The target was an antibiotic biosynthesis monooxygenase family protein from Actinomycetes, possibly a single domain of it.

Target sequence: MLVDGGWSAGPAEPRFPEADDGGNMITEIVTMDVRLGAEEAFSSAFGEVCGLLLVSVGCRSVKLVRGVEDPSRFVAIVEWDSVESSVKNFVDTVRYMAFAARLMPYFVQDPLVEHFDDQLA

Starting minibinder sequence: MSRLRVEHELEIDGRRYEVEIVLDMDDPVDLSLSELMEEMRRAPRREGAVVVTLPNGSRVRLRRA

Computed backbone of the complex, before any changes:
Amino acid sequence: MLVDGGWSAGPAEPRFPEADDGGNMITEIVTMDVRLGAEEAFSSAFGEVCGLLLVSVGCRSVKLVRGVEDPSRFVAIVEWDSVESSVKNFVDTVRYMAFAARLMPYFVQDPLVEHFDDQLA
Amino acid sequence: MSRLRVEHELEIDGRRYEVEIVLDMDDPVDLSLSELMEEMRRAPRREGAVVVTLPNGSRVRLRRA
């Protein structure tokens, strides 16, 4: 089953920036717990599909990191122009269906998705 | 040529469908879910399946599970 309820849109209405901040963006943190013994296969699978995410309008970067204390835990760090762009240009697309379908068999539980405003920009 | 092929199950209006998605990874065409549904409505049915083929050769096949 595709995970369809884990990603949420931001505010119902868009906000206007008050000033030219040149990089006021949203950091998306996706925490994924991977089946024991499948960690290298998962990392390889993520590498196969991360292009589907990177080509999304509004996606600036993707980084995948692996837990040192818990090597079965992975975190994707994704920079977006906005939460709205992540929903409209990725989550609500066929690319996301394929992306999620490729990765879903590796998860022991639904990924945790959180969004953060950059406080130091 | 780099292609990603995945299979998944969807539920639409209480019915289960097997979905096969084949994407060209060198030119991943952006198609919204609403656009996919419109294309599926127009696509011819063949052997119990509906296939939507995108201009770059990517395709989505839906078949009743």

All structures and outcomes below were predicted by computation, and none was measured experimentally.

Against the target, the p.Leu36Ile mutant was predicted to perform worse than the starting design. Leu36, in the binder's first helix, had packed against target Val94. Isoleucine is equally hydrophobic but branches closer to the backbone, which may have suited the helix or the contact less well. The mutant could not be placed reliably on the target.

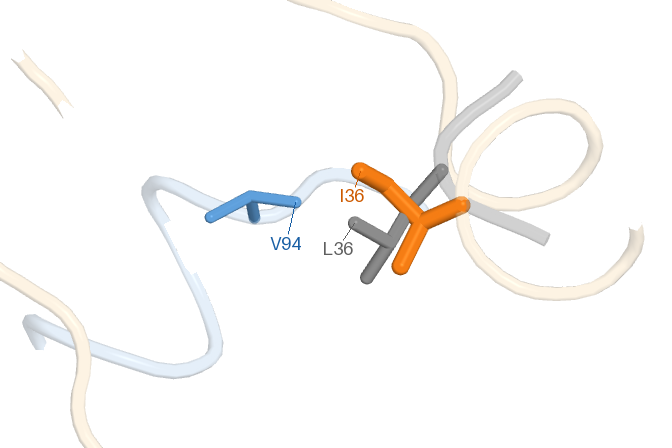
The p.Leu36Ile swap, overlaid on the earlier design's pose beside target Val94, with the old side chain gray, the new one orange and target residues blue. Here and below, any dashes link polar atoms that lie close in one sampled model; the description keeps to bonds found in a majority of the models.

For p.His8Val + p.Met25Asp, predicted binding moved sharply downward. His8, on the binder's first strand, had touched target Ala101 and Met104, while Met25, in a loop, had rested on target Leu52. A carboxylate beside that leucine was a plausible liability, but no dependable pose emerged and the swaps could not be separated.

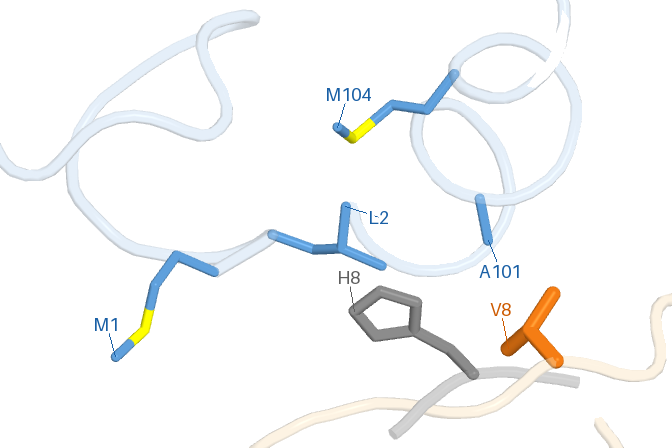
The p.His8Val swap with target Met1, Leu2, Ala101 and Met104.

The result of p.Pro28Glu + p.Leu33Phe was far poorer predicted binding. Binder loop residue Pro28 had packed against target Leu52, Val55 and Arg95. Leu33, in the binder's first helix, had lain against target Asp92, Thr93 and Met97, with a main-chain hydrogen bond to Asp92. Loss of the rigid proline or crowding by the aromatic ring could have been responsible, although the pose was too uncertain to tell.

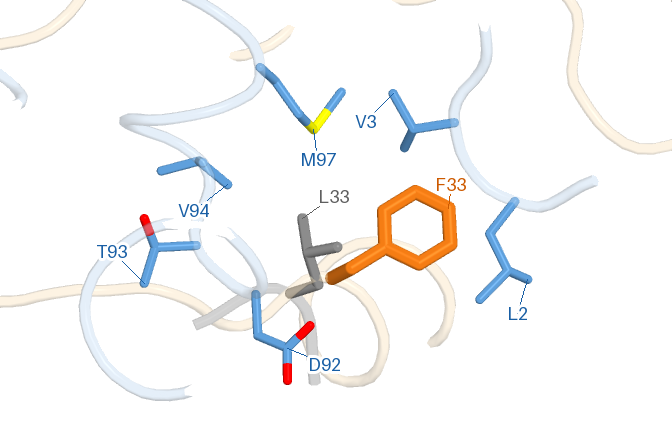
The p.Leu33Phe swap with target Asp92, Thr93, Val94 and Met97.

The p.Pro28Arg + p.Leu33Ile mutant fared far worse in the prediction than the starting design, which remained the current lead. No trustworthy pose was obtained. Isoleucine preserved the hydrophobic character of binder position 33, whereas arginine replaced a compact ring with a flexible, positive side chain that target Arg95 might have repelled.

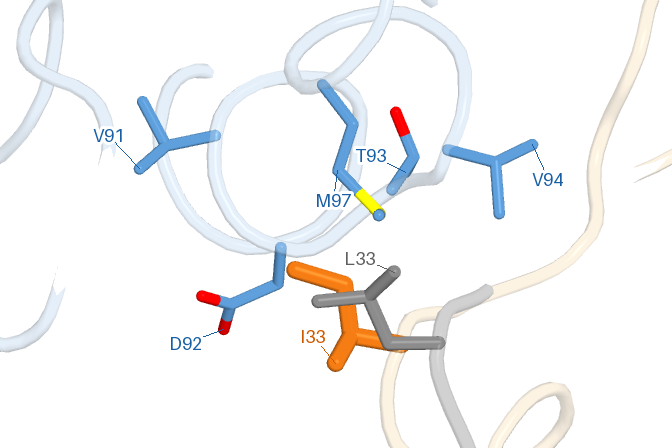
The p.Leu33Ile swap with target Asp92, Thr93, Val94 and Met97.

With p.Val6Gly + p.Arg16Glu, modelled binding fell steeply. Val6, on the binder's first strand, had packed against target Ala98, Ala101 and Arg102, while Arg16, on the second, had made no persistent contact. Glycine removed a packing side chain and may have loosened the strand, though the charge reversal could also have contributed. The binding mode was unresolved.

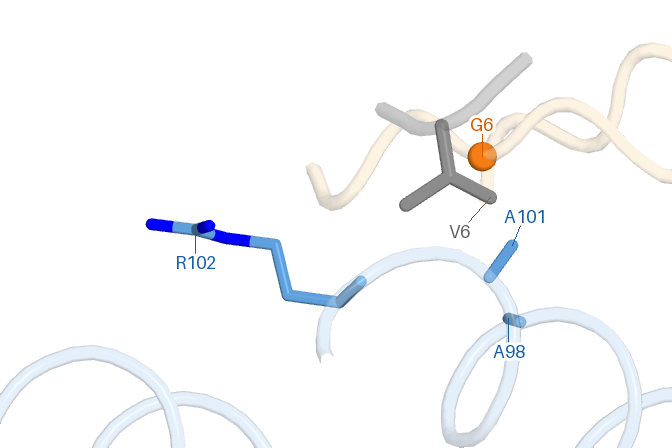
The p.Val6Gly swap with target Ala98, Ala101 and Arg102.

On its own, p.Leu31Gln gave much weaker predicted binding. Binder loop residue Leu31 had both packed against target Val94 and formed a main-chain hydrogen bond with it. Glutamine is similar in size but polar, so the absence of a credible pose suggested that this site needed a hydrophobic partner.

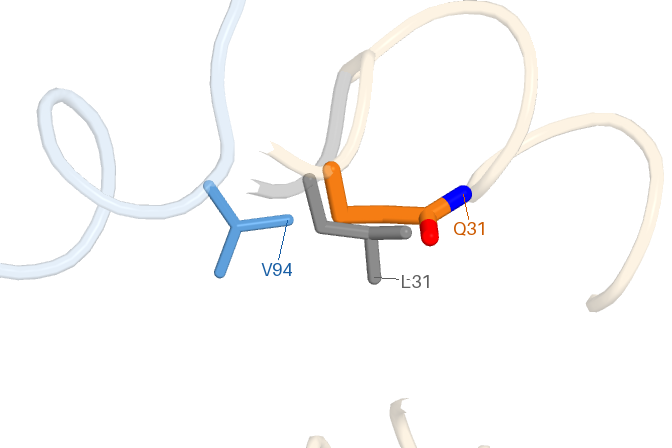
The p.Leu31Gln swap with target Val94.

The p.His8Thr + p.Leu33Ile mutant was predicted to perform far better than the current lead and replaced it. Binder Thr8 kept the contact with target Ala101 but lost that with Met104. Binder Ile33 retained the hydrogen bond to target Asp92 and the packing against Asp92, Thr93 and Met97. Both new residues are β-branched, and threonine favors strands, but the contacts did not explain the gain and neither swap was tested alone. The presence of p.Leu33Ile here also cast suspicion on Arg28 in the earlier pairing.

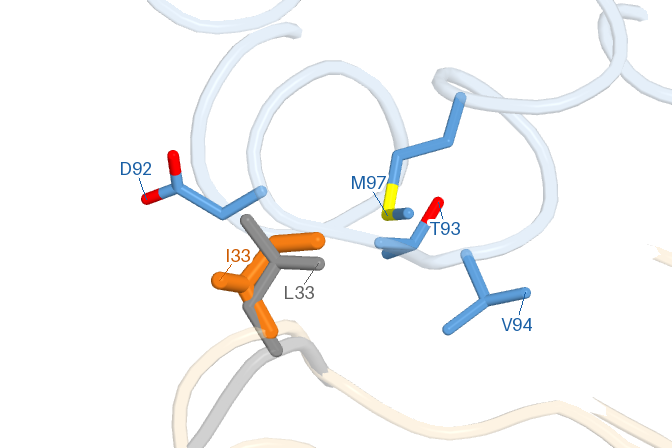
The p.Leu33Ile swap with target Asp92, Thr93, Val94 and Met97.

Predicted binding dropped sharply with p.Pro28Glu + p.Leu31Ile. In the current lead, binder Pro28 had packed against target Val55, whereas glutamate only grazed Val55 and Arg95. Binder Ile31 preserved the hydrogen bond and packing with target Val94. Binder Leu23 shifted from target Leu52 and Ala98 to Val94, suggesting that the change spread beyond the loop.

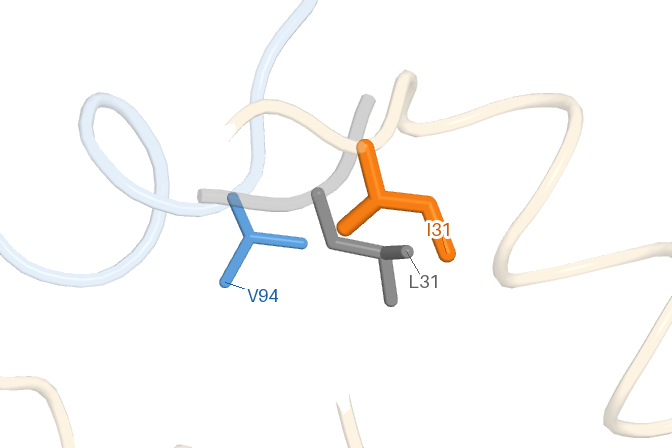
The p.Leu31Ile swap with target Val94.

The combination p.Thr8Ile + p.Leu31Ala gave far poorer computed binding. Binder Ile8 reached target Met97 as well as Ala101. Binder Ala31 kept its main-chain hydrogen bond to target Val94 but no longer packed against it. The lost hydrophobic cover was a likely cost, although the two effects were not isolated.

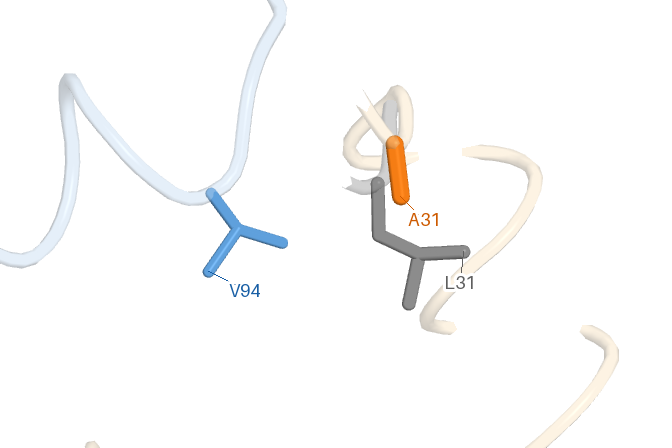
The p.Leu31Ala swap with target Val94.

The p.Leu31Val mutant was predicted to bind less well than the current lead. Binder Val31 retained both the hydrogen bond and the packing with target Val94, so the contacts alone did not account for the decline. Together with the other swaps at this position, it suggested that leucine's reach and shape mattered alongside its hydrophobicity.

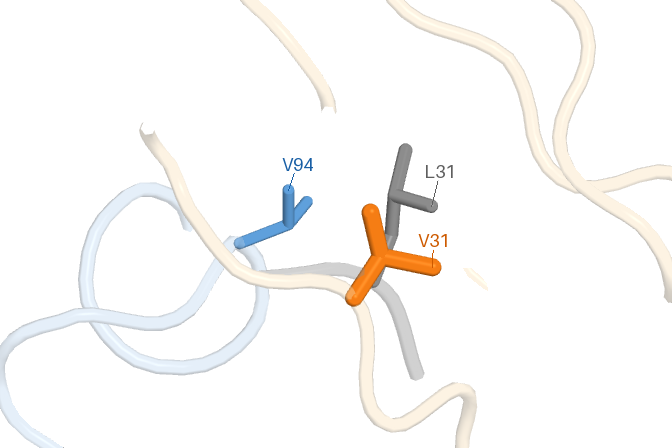
The p.Leu31Val swap with target Val94.

For p.Leu31Val + p.Ser34Ala, the predicted direction was downward. Binder Val31 again held its contacts with target Val94, and position 34, in the binder's first helix, had no lasting target contact before or after. Alanine generally favors helices, but it did not rescue the valine swap.

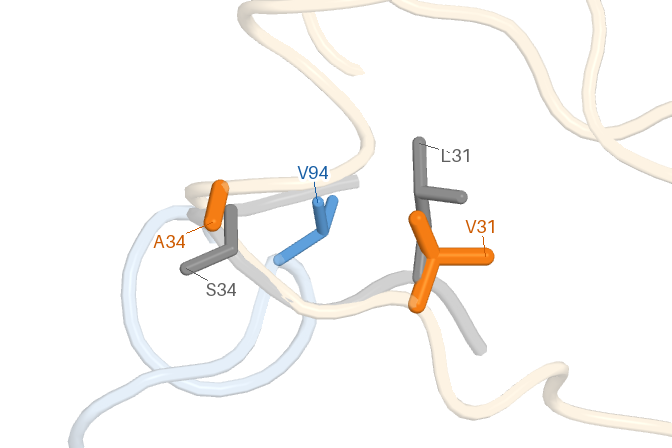
The p.Leu31Val and p.Ser34Ala swaps with target Val94.

The outcome of p.Glu9Met + p.Asp30Leu was poorer predicted binding. Binder loop residue Asp30 had packed against target Arg95 and formed a salt bridge with it, whereas leucine touched Thr93 instead. Binder Leu10 also lost target Met97. Position 9, on the binder's first strand, made no consistent contact in either form, leaving the broken charge pair as the more direct explanation.

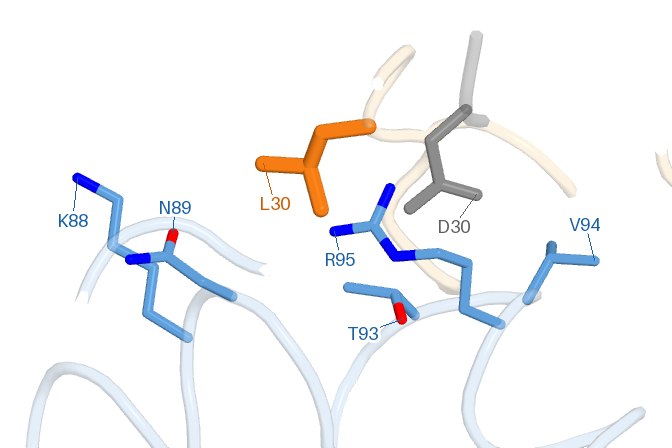
The p.Asp30Leu swap with target Thr93, Val94 and Arg95.

The p.Met25Ile + p.Asp30Tyr mutant performed far worse than the current lead in the model. Binder Ile25 added target Gly51 to the existing Leu52 contact, and binder Leu23 gained Val94. Binder Tyr30 hydrogen-bonded to the backbone of target Val55 and packed against Val57 and Arg95, but could not form the salt bridge. The new contacts apparently did not compensate, though Ile25 may have carried its own cost.

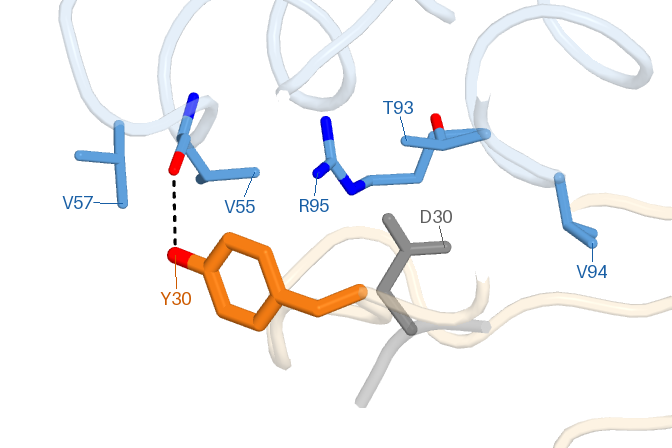
The p.Asp30Tyr swap with target Val55, Val57 and Arg95.

With p.Ile21Leu, predicted binding declined. Either residue at this position on the binder's second strand packed against target Met97 and Ala98, but binder Leu23 lost its contact with target Arg95. Isoleucine's β-branched shape may have supported the strand and its neighbors better.

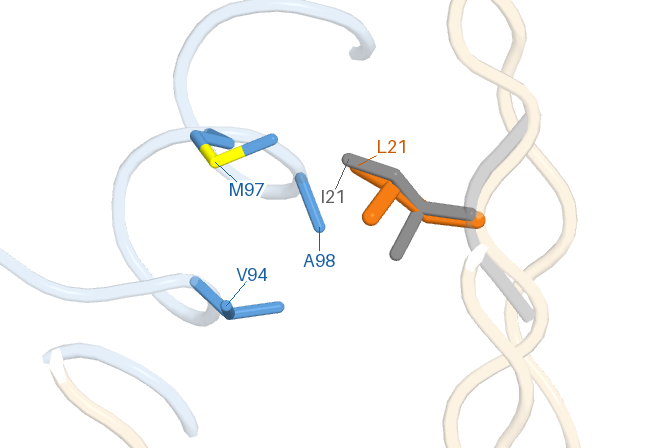
The p.Ile21Leu swap with target Val94, Met97 and Ala98.

The pair p.Leu4Met + p.Glu7Tyr, both on the binder's first strand, gave weaker computed binding. Met4 reached target Leu52 in addition to Val49, while Tyr7, like the glutamate, only brushed target Ala101. Binder Ile21 gained target Val94, but binder Leu23 and Leu36 lost target Ala98 and Met97, respectively. Packing thus appeared to be redistributed without benefit.

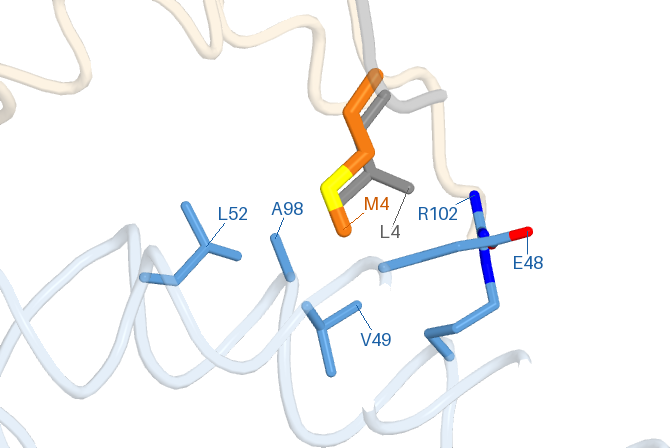
The p.Leu4Met swap with target Val49, Leu52, Ala98 and Arg102.

The p.Val29Pro + p.Glu39Met mutant was predicted to outperform the current lead and was carried forward. Binder Val29 had made no stable target contact, whereas Pro29 packed against target Arg95 and accepted a hydrogen bond from it through the backbone. Binder Leu23 lost its own Arg95 contact, and position 39, in the binder's first helix, stayed off the interface. Proline may have stiffened the loop in a favorable shape, but a contribution from Met39 could not be excluded.

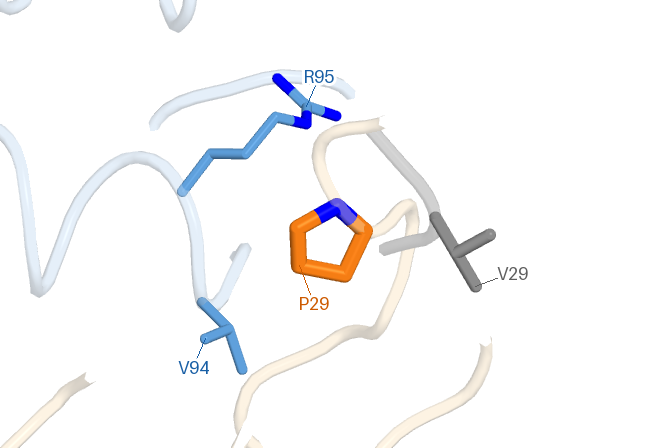
The p.Val29Pro swap with target Val94 and Arg95.

For p.Ile21Val + p.Leu54Ile, modelled binding went down. Binder Ile21 had packed against target Met97 and Ala98, but the shorter valine only skimmed these and Val94. Position 54, on the binder's third strand, had no regular target contact with either residue. Valine probably underfilled the site, although an effect of Ile54 on the fold remained possible.

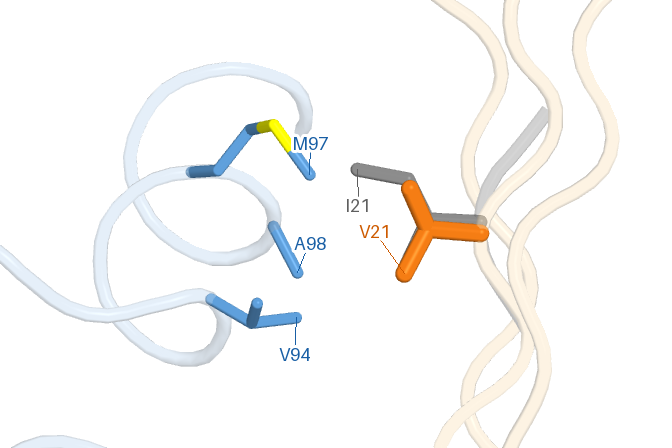
The p.Ile21Val swap with target Val94, Met97 and Ala98.

The p.Val50Ala swap improved predicted binding, and this mutant became the current lead. Neither valine nor alanine at this position on the binder's third strand made sustained contact with the target. The interface offered no explanation, and any effect presumably acted through the binder's own structure.

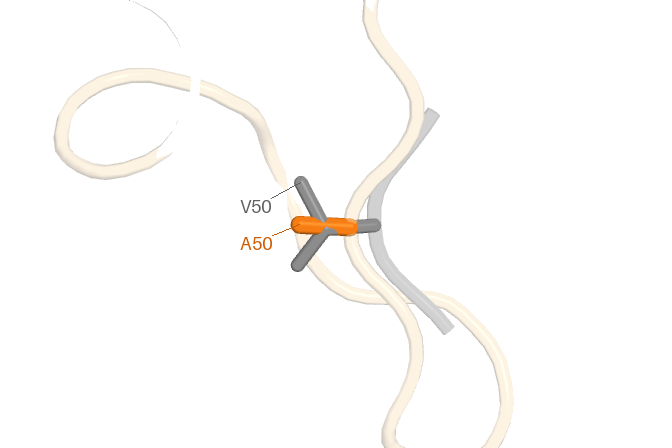
The p.Val50Ala swap, with no target residue near enough to be drawn.

The p.Pro28Asp + p.Ile33Pro mutant was predicted to perform far worse than the current lead. Binder Asp28 formed a salt bridge with target Arg95 but gave up Leu52 and Val55. Binder Pro33 kept its packing but, lacking an amide hydrogen, lost the main-chain bond to target Asp92. Elsewhere, binder Pro29 lost its hydrogen bond to target Arg95, and binder Ile21 and Leu23 lost target Ala98 and Leu52. New contacts from binder Leu4 to target Leu52 and binder Met25 to target Gly51 evidently did not offset these losses.

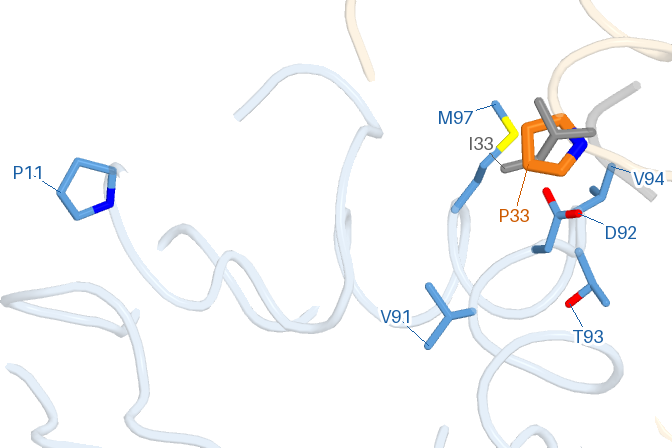
The p.Ile33Pro swap with target Asp92, Thr93, Val94 and Met97.

The best design overall carried p.His8Thr + p.Val29Pro + p.Leu33Ile + p.Glu39Met + p.Val50Ala. It was predicted to bind far better than the starting design, with a confidently modelled interface.

Final sequence: MSRLRVETELEIDGRRYEVEIVLDMDDPPDLSISELMEMMRRAPRREGAAVVTLPNGSRVRLRRA

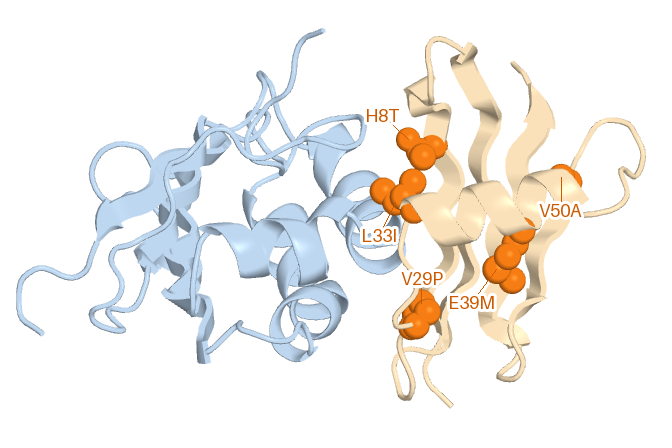
The whole final complex, with the target pale blue, the binder pale orange and side chains that differ from the start shown as orange spheres.

The predictions favored close hydrophobic packing against the target's helices. Binder Leu4, Val6, Leu10, Ile21, Leu23 and Met25 together covered target Val49, Leu52, Met97, Ala98, Ala101 and Arg102, with the small Thr8 beside Ala101. Binder Leu31 and Leu36 lay against target Val94, and Ile33 against Asp92, Thr93 and Met97. The polar anchors were main-chain hydrogen bonds from binder positions 31 and 33 to target Val94 and Asp92, and a loop of binder Pro28, Pro29 and Asp30 that offered target Arg95 packing, a backbone acceptor and a negative charge.

The predictions disfavored even conservative swaps at binder positions 21, 31 and 36, and above all a polar residue at 31. With less certainty, because these swaps came in pairs, they argued against a charge at 25 or 28, an uncharged residue at 30, glycine at 6, and proline or phenylalanine at 33. Added contacts did not reliably improve predicted binding when existing packing or polar anchors were lost.